# Nanobody mutants against a Paraburkholderia antitoxin

Target, the antitoxin Xre/MbcA/ParS-like toxin-binding domain-containing protein from Paraburkholderia (possibly one domain of it): MNDATIQTLVAVALTAQDGSGEQALRALADGCGLVAQVQTMVDESGNPAGFDASGWTCTWLMQSNPALGGQRPVGYLTTQDGRDRIANLLATAQSGAYG

Starting nanobody, numbered sequentially along the chain: EVKLVESGGGLVQPGGSLRLSCAASGFNFLFFNMGWYRQTPGKQRDLVADIIGPDTLNYGDSVKGRFTISRDNTKNTVYLQMNSLKPEDTAVYYCAARGVFKPDYDYWGQGTQVTVSS

A model of the two together, with the target as the first chain:
């Protein structure tokens, strides 16, 4: 998925008030490899029955995140550096809570 | 360091209401499922309520319809609104946390006493 397509999908996800925003968000989560990353972490961590990796990832991407200074992860997806930062942040979910 | 600190417990008459709060720190709050358990002396801890993932709410059978769990991700806080309290709700209430991808609760608060008595 190229950067121009990602930029368009991010804009739609942030601005649309209908099903096109949800579709754009799902396309971002899948196309940036984040749903696959979450599914792998779930499988390695105990794999709770019925875990919705796509739904969880989409919700997480749109939540204000203190590790990002209150910004939403979805906004970082428009650049490769941003995508790498989000993948690294997501990976910390497996290590649990260390101070 | 992971810290879970409960507040809002106390003495209340039957039929009354209380709101418990649990302030969380030392971990990425969005990566954790949060819950409330309660315990009376000599018994195991029982699930009162938890929030699994973004929107799955579970309640113990004896509290359904009377208690409401919620979380505020901007304040790293989970709440338990307890209405229509009964003497059998008397217990120590514990806040608990588990990673969103993990099956078990690993972190527990010190508890807050709730006493329902006339």
């Amino acid at each position: 998925m190229n950067d121009a397509t990602i930029q368009t999908l991010v804009a739609v996800a942030l601005t649309a008030q209908d099903g096109s925003g949800e579709q754009a968000l799902r396309a971002l989560a899948d196309g940036c490899g984040l749903v696959a990353q979450v599914q792998t972490m779930v499988d390695e961590s105990g794999n709770p029955a019925g875990f919705d990796a796509s739904g969880w990832t989409c919700t997480w991407l749109m939540q204000s995140n203190p590790a990002l200074g209150g910004q939403r992860p979805v906004g970082y997806l428009t650049t490769q550096d941003g995508r790498d930062r989000i993948a690294n942040l997501l990976a910390t979910a497996q290590s649990g809570a260390y101070g | 360091e992971v810290k879970l600190v409960e507040s809002g417990g106390g003495l209340v008459q039957p039929g009354g209401s209380l709101r418990l709060s649990c302030a969380a720190s030392g971990f990425n709050f969005l990566f954790f499922n949060m819950g409330w358990y309660r315990q009376t002396p000599g018994k195991q801890r029982d699930l009162v309520a938890d929030i699994i993932g973004p929107d799955t709410l579970n309640y113990g059978d004896s509290v359904k319809g009377r208690f409401t769990i919620s979380r505020d991700n901007t304040k790293n806080t989970v709440y338990l609104q307890m209405n229509s309290l009964k003497p059998e709700d008397t217990a120590v209430y514990y806040c608990a946390a588990r990673g969103v991808f993990k099956p078990d609760y690993d972190y527990w608060g010190q508890g807050t006493q709730v006493t329902v008595s006339s």

Every structure and outcome here reflects how a prediction model saw the interface, and none was measured in a laboratory.

## 1. Positions 30 and 32

The first mutant put glutamate in place of Leu30 and methionine in place of Phe32, both in the binder's CDR1. The leucine had packed against target Trp60, Gln63 and Asn65, the phenylalanine against Gly96 and Ala97. The pair ranked far worse than the start, which remained the baseline. No reliable pose emerged. A charge beside the tryptophan may have been costly, but the two effects could not be separated.

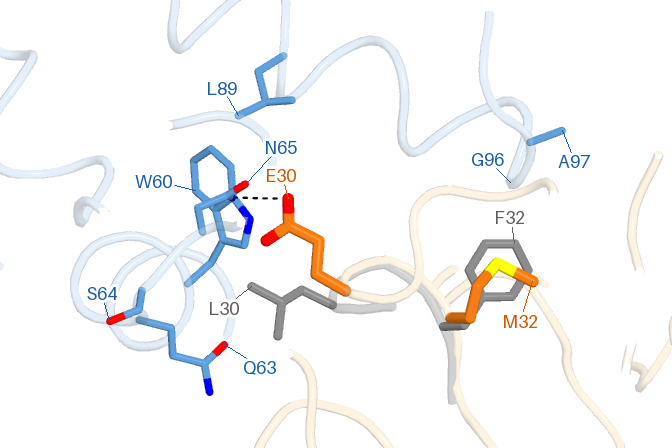
Glutamate and methionine at binder positions 30 and 32 near target Trp60, Asn65 and Gly96, with old side chains gray, new ones orange and target residues blue. The close-ups each come from a single predicted structure, whose polar contacts are dashed; the text follows the consensus of the predictions, so the two can differ.

## 2. Position 30

Phenylalanine in place of Leu30 enlarged the binder side chain facing target Trp60, Gln63 and Asn65. The calculation strongly disfavored it and could not place the binder with confidence. The site stayed hydrophobic, so the ring's bulk or flat shape was the likely problem.

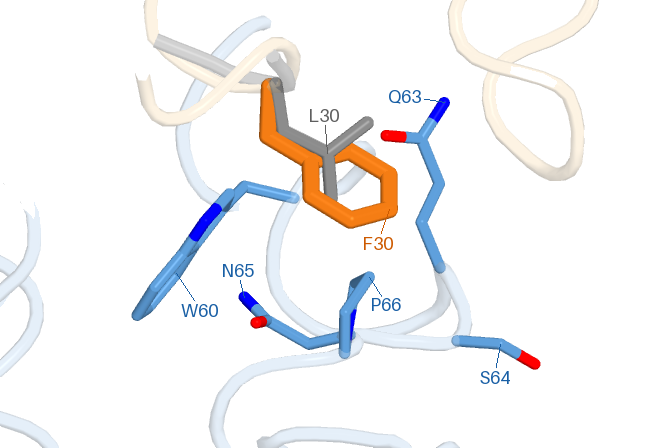
Phenylalanine in place of binder Leu30, with target Trp60, Gln63 and Asn65.

## 3. Positions 100 and 101

CDR3 received phenylalanine in place of Val100 and tryptophan in place of Phe101. The valine had touched target Trp56, while Phe101 had nestled among target Val38, Met41, Val42, Phe51, Trp56 and Ala93. This mutant was a poorer predicted binder than the baseline. Its pose was uncertain, and the two larger residues may together have overfilled the hydrophobic site.

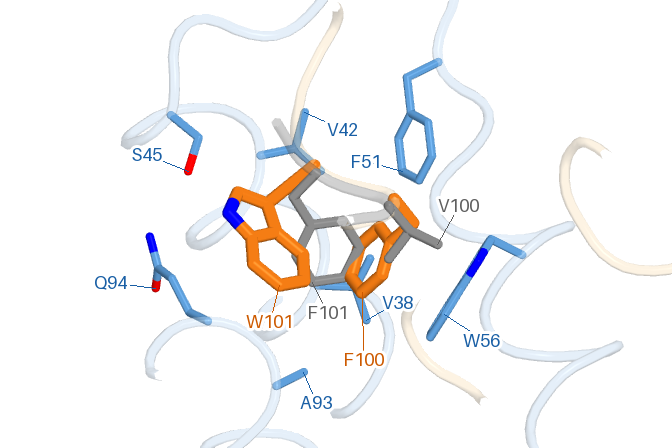
Phenylalanine and tryptophan at binder positions 100 and 101, with target Val38, Val42, Phe51 and Trp56.

## 4. Position 100

Tyrosine went in place of binder Val100, which had rested on target Trp56. The mutation was expected to hurt considerably. No dependable contacts could be read, but a large aromatic ring probably did not fit where the compact valine had.

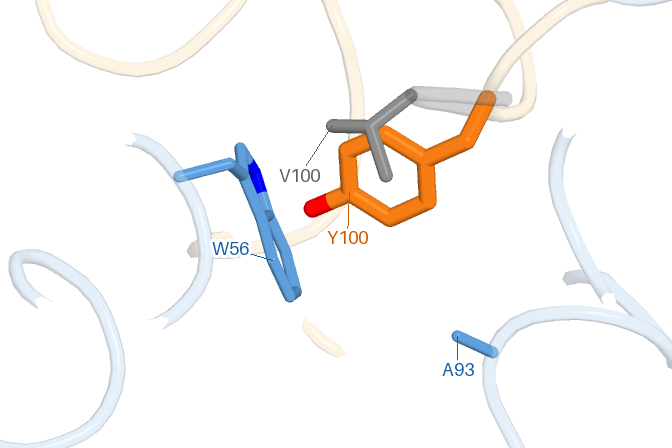
Tyrosine in place of binder Val100, overlaid on the earlier pose, with target Trp56 and Ala93.

## 5. Positions 101 and 103

This mutant carried lysine in place of Phe101 and tyrosine in place of Pro103. The phenylalanine had filled the target pocket around Met41 and Val42, and the proline had grazed target Ser45 and Gly46. The combination ranked far worse and gave no trustworthy pose. Putting a charge in a nonpolar pocket was a plausible cause, though the tyrosine could also have contributed.

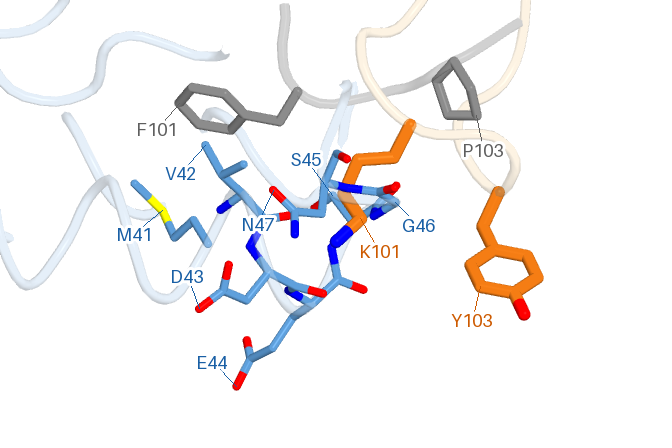
Lysine and tyrosine at binder positions 101 and 103, overlaid on the earlier pose, with target Met41, Val42 and Ser45.

## 6. Position 30

Serine in place of Leu30 offered a small polar group where the binder had met target Trp60, Gln63 and Asn65. It was predicted to be harmful, and the complex was left uncertain. With phenylalanine also disfavored, the site appeared to need a medium-sized aliphatic side chain.

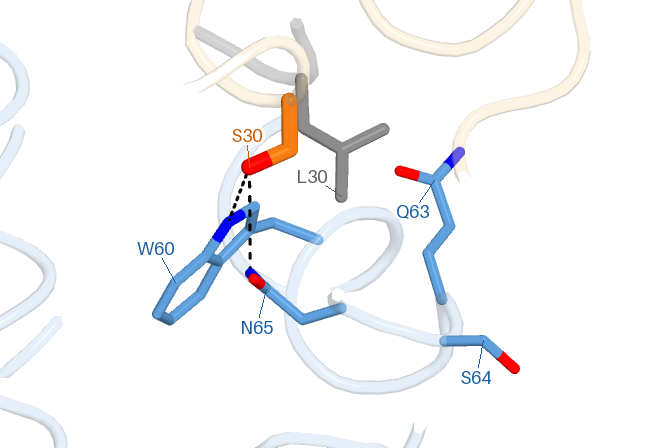
Serine in place of binder Leu30, with target Trp60, Gln63 and Asn65.

## 7. Position 54

In CDR2, phenylalanine went in place of Pro54, whose only target contact had been Thr59. The mutant ranked better and became the baseline. The ring kept Thr59 and added target Trp56, Trp60 and Gln63, probably covering aromatic surface beyond proline's reach. Elsewhere, binder Gly26 gained a backbone hydrogen bond with target Tyr98, and binder Leu30 lost contact with Gln63.

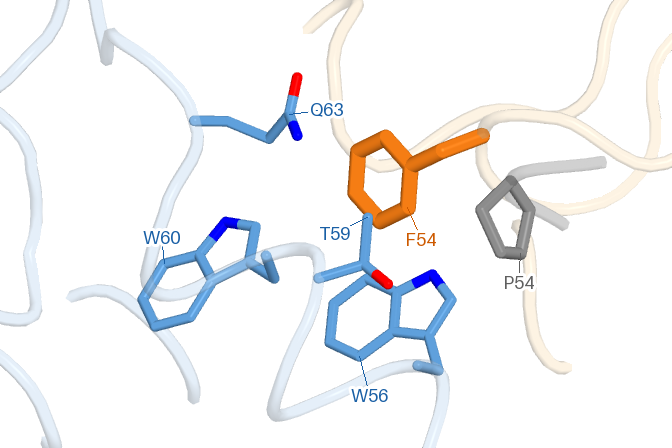
Phenylalanine in place of binder Pro54, with target Trp56, Thr59, Trp60 and Gln63.

## 8. Position 101

Tyrosine in place of Phe101 added a hydroxyl to the binder ring enclosed by target Val38, Met41, Val42, Phe51, Trp56 and Ala93. The result was a much poorer predicted binder with no reliable pose. The pocket may have offered the hydroxyl neither room nor a hydrogen-bond partner to replace water.

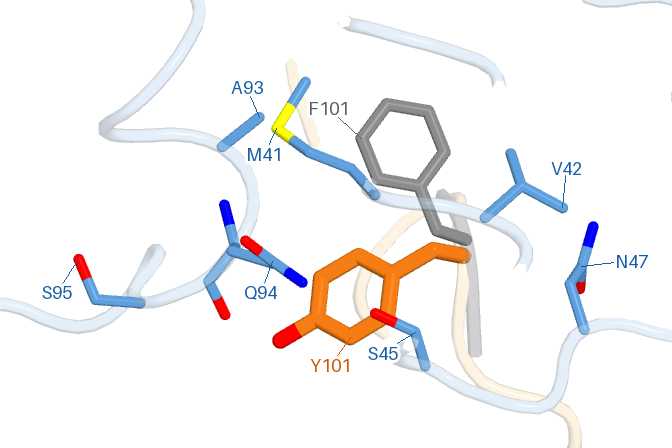
Tyrosine in place of binder Phe101, overlaid on the earlier pose, with target Met41, Val42 and Ala93.

## 9. Position 32

Glutamine was tried in place of binder Phe32, which had lain against target Gly96. The mutation was predicted to be harmless, but brought no gain and was not kept. Glutamine made no consistent target contact, suggesting that the ring had contributed little.

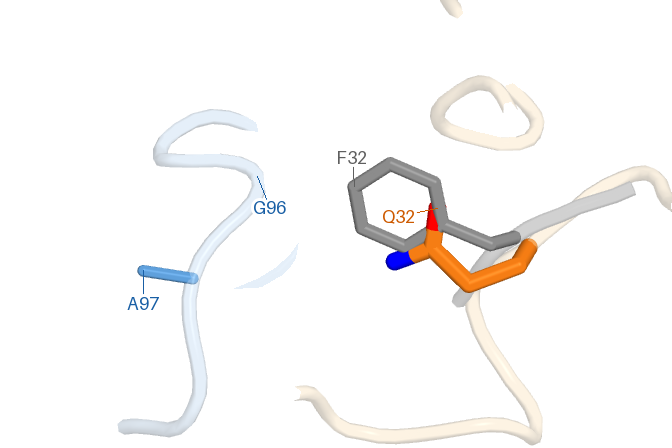
Glutamine in place of binder Phe32, with target Gly96 and Ala97.

## 10. Position 102

Serine in place of Lys102 removed a CDR3 charge that had only brushed target Ser45 and Asn47. It ranked about the same, so the baseline stood. Serine brushed the same residues, binder Phe31 gained target Leu89, and binder Gly26 lost its hydrogen bond. Lysine seemed to do little in this pose.

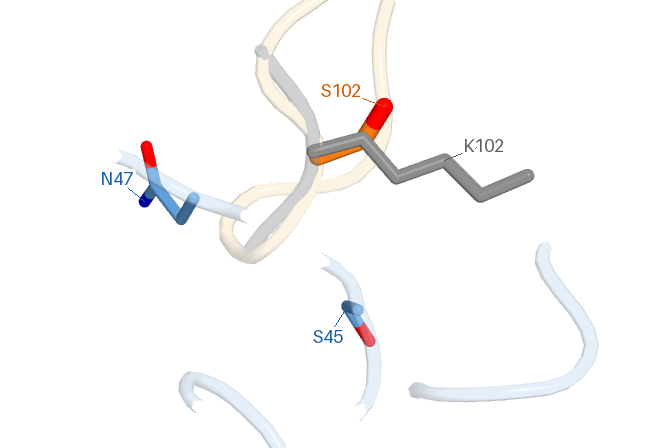
Serine in place of binder Lys102, with target Ser45 and Asn47.

## 11. Positions 53 and 54

CDR2 took aspartate in place of Gly53 and isoleucine in place of Phe54. The glycine had skimmed target Trp56, and the ring had covered Trp56, Thr59, Trp60 and Gln63. The calculation was indifferent to the pair, and neither was retained. Aspartate now met Trp56 while isoleucine held the other three, so one mutation may have offset the other.

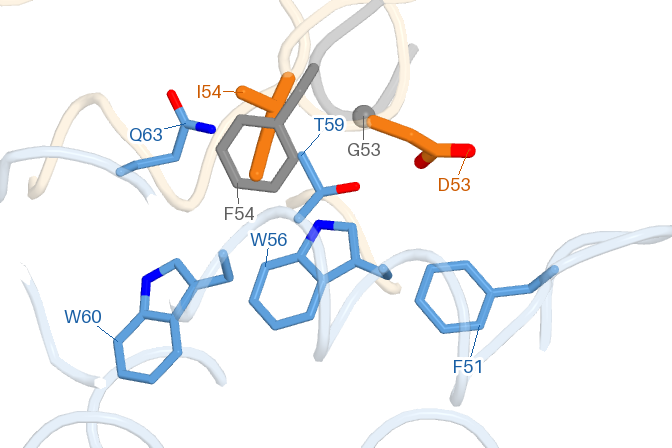
Aspartate and isoleucine at binder positions 53 and 54, with target Trp56, Thr59, Trp60 and Gln63.

## 12. Position 28

Proline went in place of binder Asn28, which had touched target Tyr98 and shared a backbone hydrogen bond with target Gly96. This was strongly disfavored by the calculation, and no convincing pose remained. Proline lacks an amide hydrogen and restricts the backbone, so it may have broken that bond or distorted CDR1.

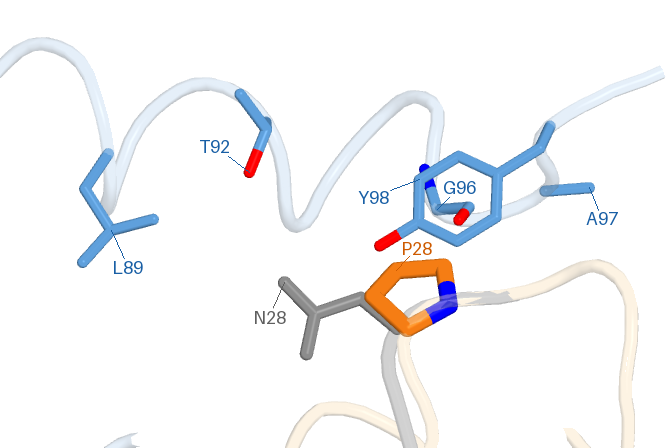
Proline in place of binder Asn28, overlaid on the earlier pose, with target Gly96, Ala97 and Tyr98.

## 13. Position 103

The next mutant had leucine in place of Pro103, then in contact with target Gly46 and Pro48. It was expected neither to help nor to hurt and was set aside. Leucine lay against target Asn47 and Pro48, and binder Phe31 picked up target Leu89. One modest loop contact had apparently replaced another.

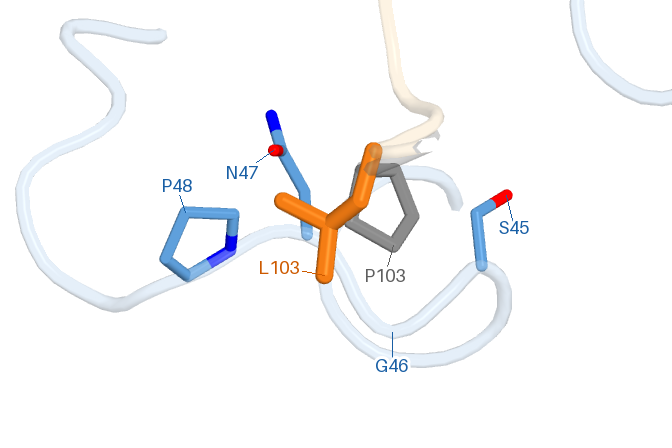
Leucine in place of binder Pro103, with target Gly46, Asn47 and Pro48.

## 14. Position 53

Methionine in place of Gly53 added a long side chain where the binder had scarcely reached target Trp56. It ranked far worse, without a dependable pose. Since the shorter aspartate had been tolerated alongside isoleucine, crowding next to binder Phe54 seemed a possible cause.

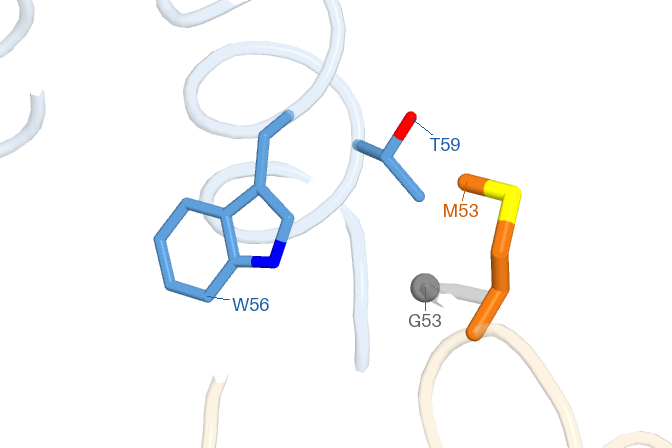
Methionine in place of binder Gly53, with target Trp56 and Thr59.

## 15. Positions 26 and 27

CDR1 received isoleucine in place of Gly26 and leucine in place of Phe27. The glycine had hydrogen-bonded to the backbone of target Tyr98, and the phenylalanine had lightly touched Gly96, Ala97 and Tyr98. The pair was favored by the calculation and carried forward as the baseline.

Isoleucine made no steady contact, and leucine only grazed target Pro66 and Tyr98, but the pose moved. Binder Leu30 traded target Asn65 for Trp60, Gln63 and a backbone hydrogen bond to Trp56, while binder Phe32 and Phe54 lost target Gly96 and Trp60, respectively. The benefit may have come from this reseating, as the new residues' own contacts did not explain it.

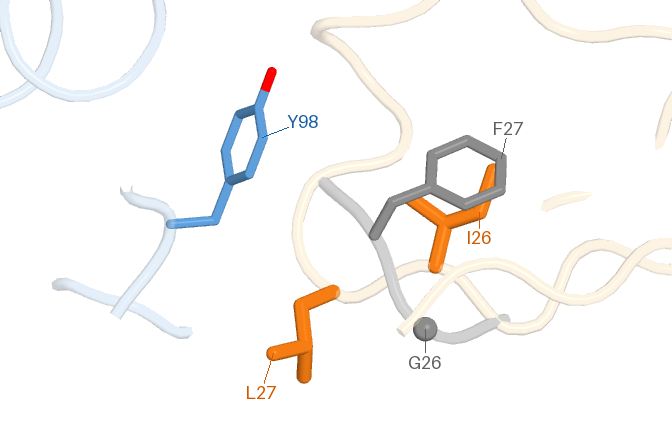
Isoleucine and leucine at binder positions 26 and 27, with target Tyr98 and the old binder overlaid on the new pose.

## 16. Position 102

Serine was again put in place of binder Lys102, which now made light contact with target Gln94 and Ser95 as well as Ser45 and Asn47. The mutation was predicted to be very harmful. Serine reached only Ser45 and Asn47, and the binder shifted, gaining some packing but losing other contacts, including its Leu30 hydrogen bond. Lysine's reach may have steadied the newer pose, although it had been dispensable in the older one.

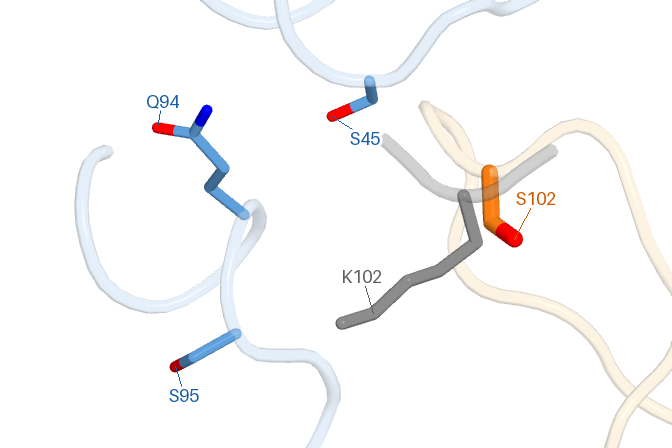
Serine in place of binder Lys102, with target Ser45, Gln94 and Ser95.

## 17. Positions 53 and 54

The binder took glutamate in place of Gly53 and leucine in place of Phe54. The glycine had grazed target Phe51 and Trp56, and the ring had rested on Trp56 and Thr59. This mutant ranked far worse. Glutamate pressed against Phe51 and Trp56, leucine met target Thr59 and Trp60, and the pose shifted, costing binder Leu30 its hydrogen bond. A long, charged side chain may have suited the aromatic surface poorly, but neither mutation was tested alone.

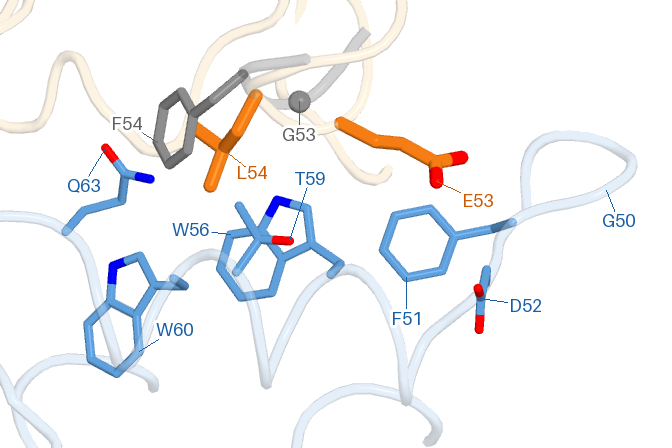
Glutamate and leucine at binder positions 53 and 54, with target Phe51, Trp56, Thr59 and Trp60 and the old binder overlaid on the new pose.

## 18. Positions 31 and 101

Isoleucine went in place of both Phe31 and Phe101 of the binder. The first had contacted target Trp56, Trp60, Leu90, Ala93 and Tyr98, the second Val38, Met41, Val42, Ala93 and Gln94. The double mutant was a far poorer predicted binder and could not be placed reliably. Smaller branched side chains probably left one or both sites underfilled.

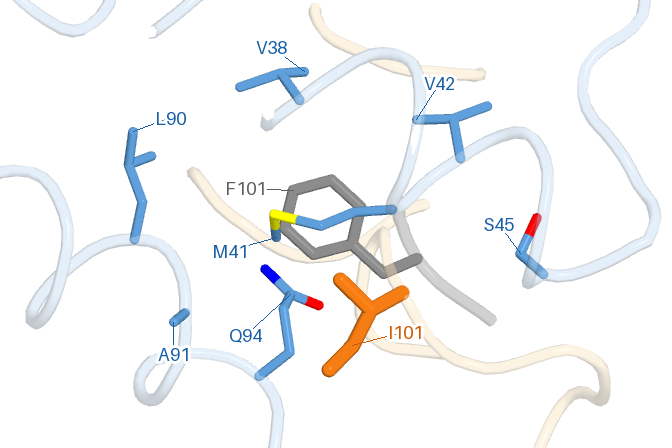
Isoleucine in place of binder Phe101, with target Val38, Met41, Val42 and Gln94.

## 19. Position 27

Phenylalanine in place of Leu27 returned the binder's original residue to a position that had only skimmed target Pro66 and Tyr98. It was predicted to be helpful and was kept. The ring packed against target Pro66 and Ala67, and binder Asn28 gained Pro66 and a hydrogen bond to target Asn65. Binder Leu30 lost its hydrogen bond, but a like-charge approach between binder Asp55 and target Asp52 also disappeared. The larger ring probably secured a target loop that the shifted pose had brought within reach.

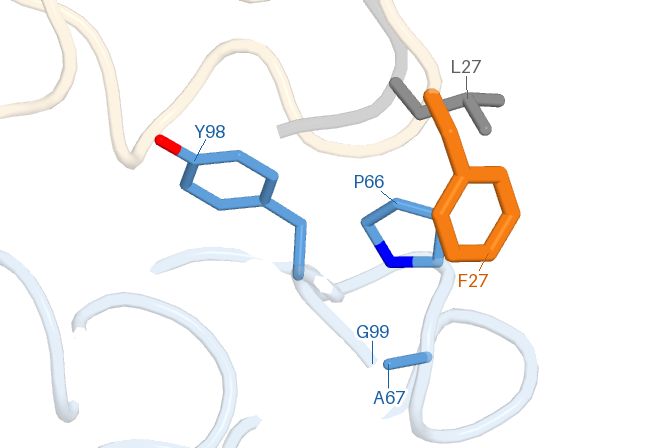
Phenylalanine in place of binder Leu27, with target Pro66, Ala67 and Tyr98.

## The resulting design

Mutant 19 was the best overall: EVKLVESGGGLVQPGGSLRLSCAASIFNFLFFNMGWYRQTPGKQRDLVADIIGFDTLNYGDSVKGRFTISRDNTKNTVYLQMNSLKPEDTAVYYCAARGVFKPDYDYWGQGTQVTVSS

It ranked far better than the start and had a confidently predicted interface. Only two mutations remained, isoleucine in place of Gly26 and phenylalanine in place of Pro54. Ile26 alone distinguished it from the lower-ranked mutant 7, and may have acted indirectly by shaping CDR1.

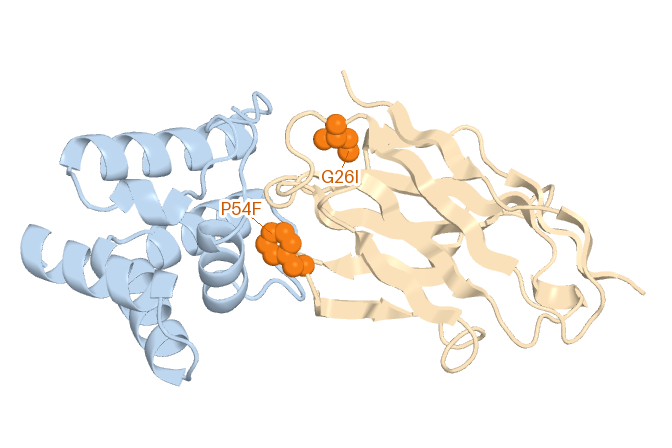
The whole final complex, with the target pale blue, the binder pale orange and the side chains that differ from the start as orange spheres.

## What this target wants from a binder

The predictions favored closely fitted hydrophobic side chains against the target's helices. Binder Phe101 occupied the pocket by target Val38, Met41 and Val42, while binder Phe31 spanned target Trp56, Trp60, Leu89, Leu90 and Ala93. Around them, the preferred binder residues were leucine at 30, compact valine at 100, isoleucine at 26, and phenylalanines at 54 and 27, facing the target's tryptophans and its Pro66 loop, respectively. Binder Lys102 was favored once the pose had shifted, and finally hydrogen-bonded to the backbone of target Gln94.

The calculation disfavored even an added hydroxyl at binder position 101, aromatic rings at 30 or 100, serine at 30, proline at 28 and long side chains at 53. Positions 32 and 103 each tolerated a substitution in the earlier pose, but position 102 showed that predicted tolerance can vanish when the binder moves.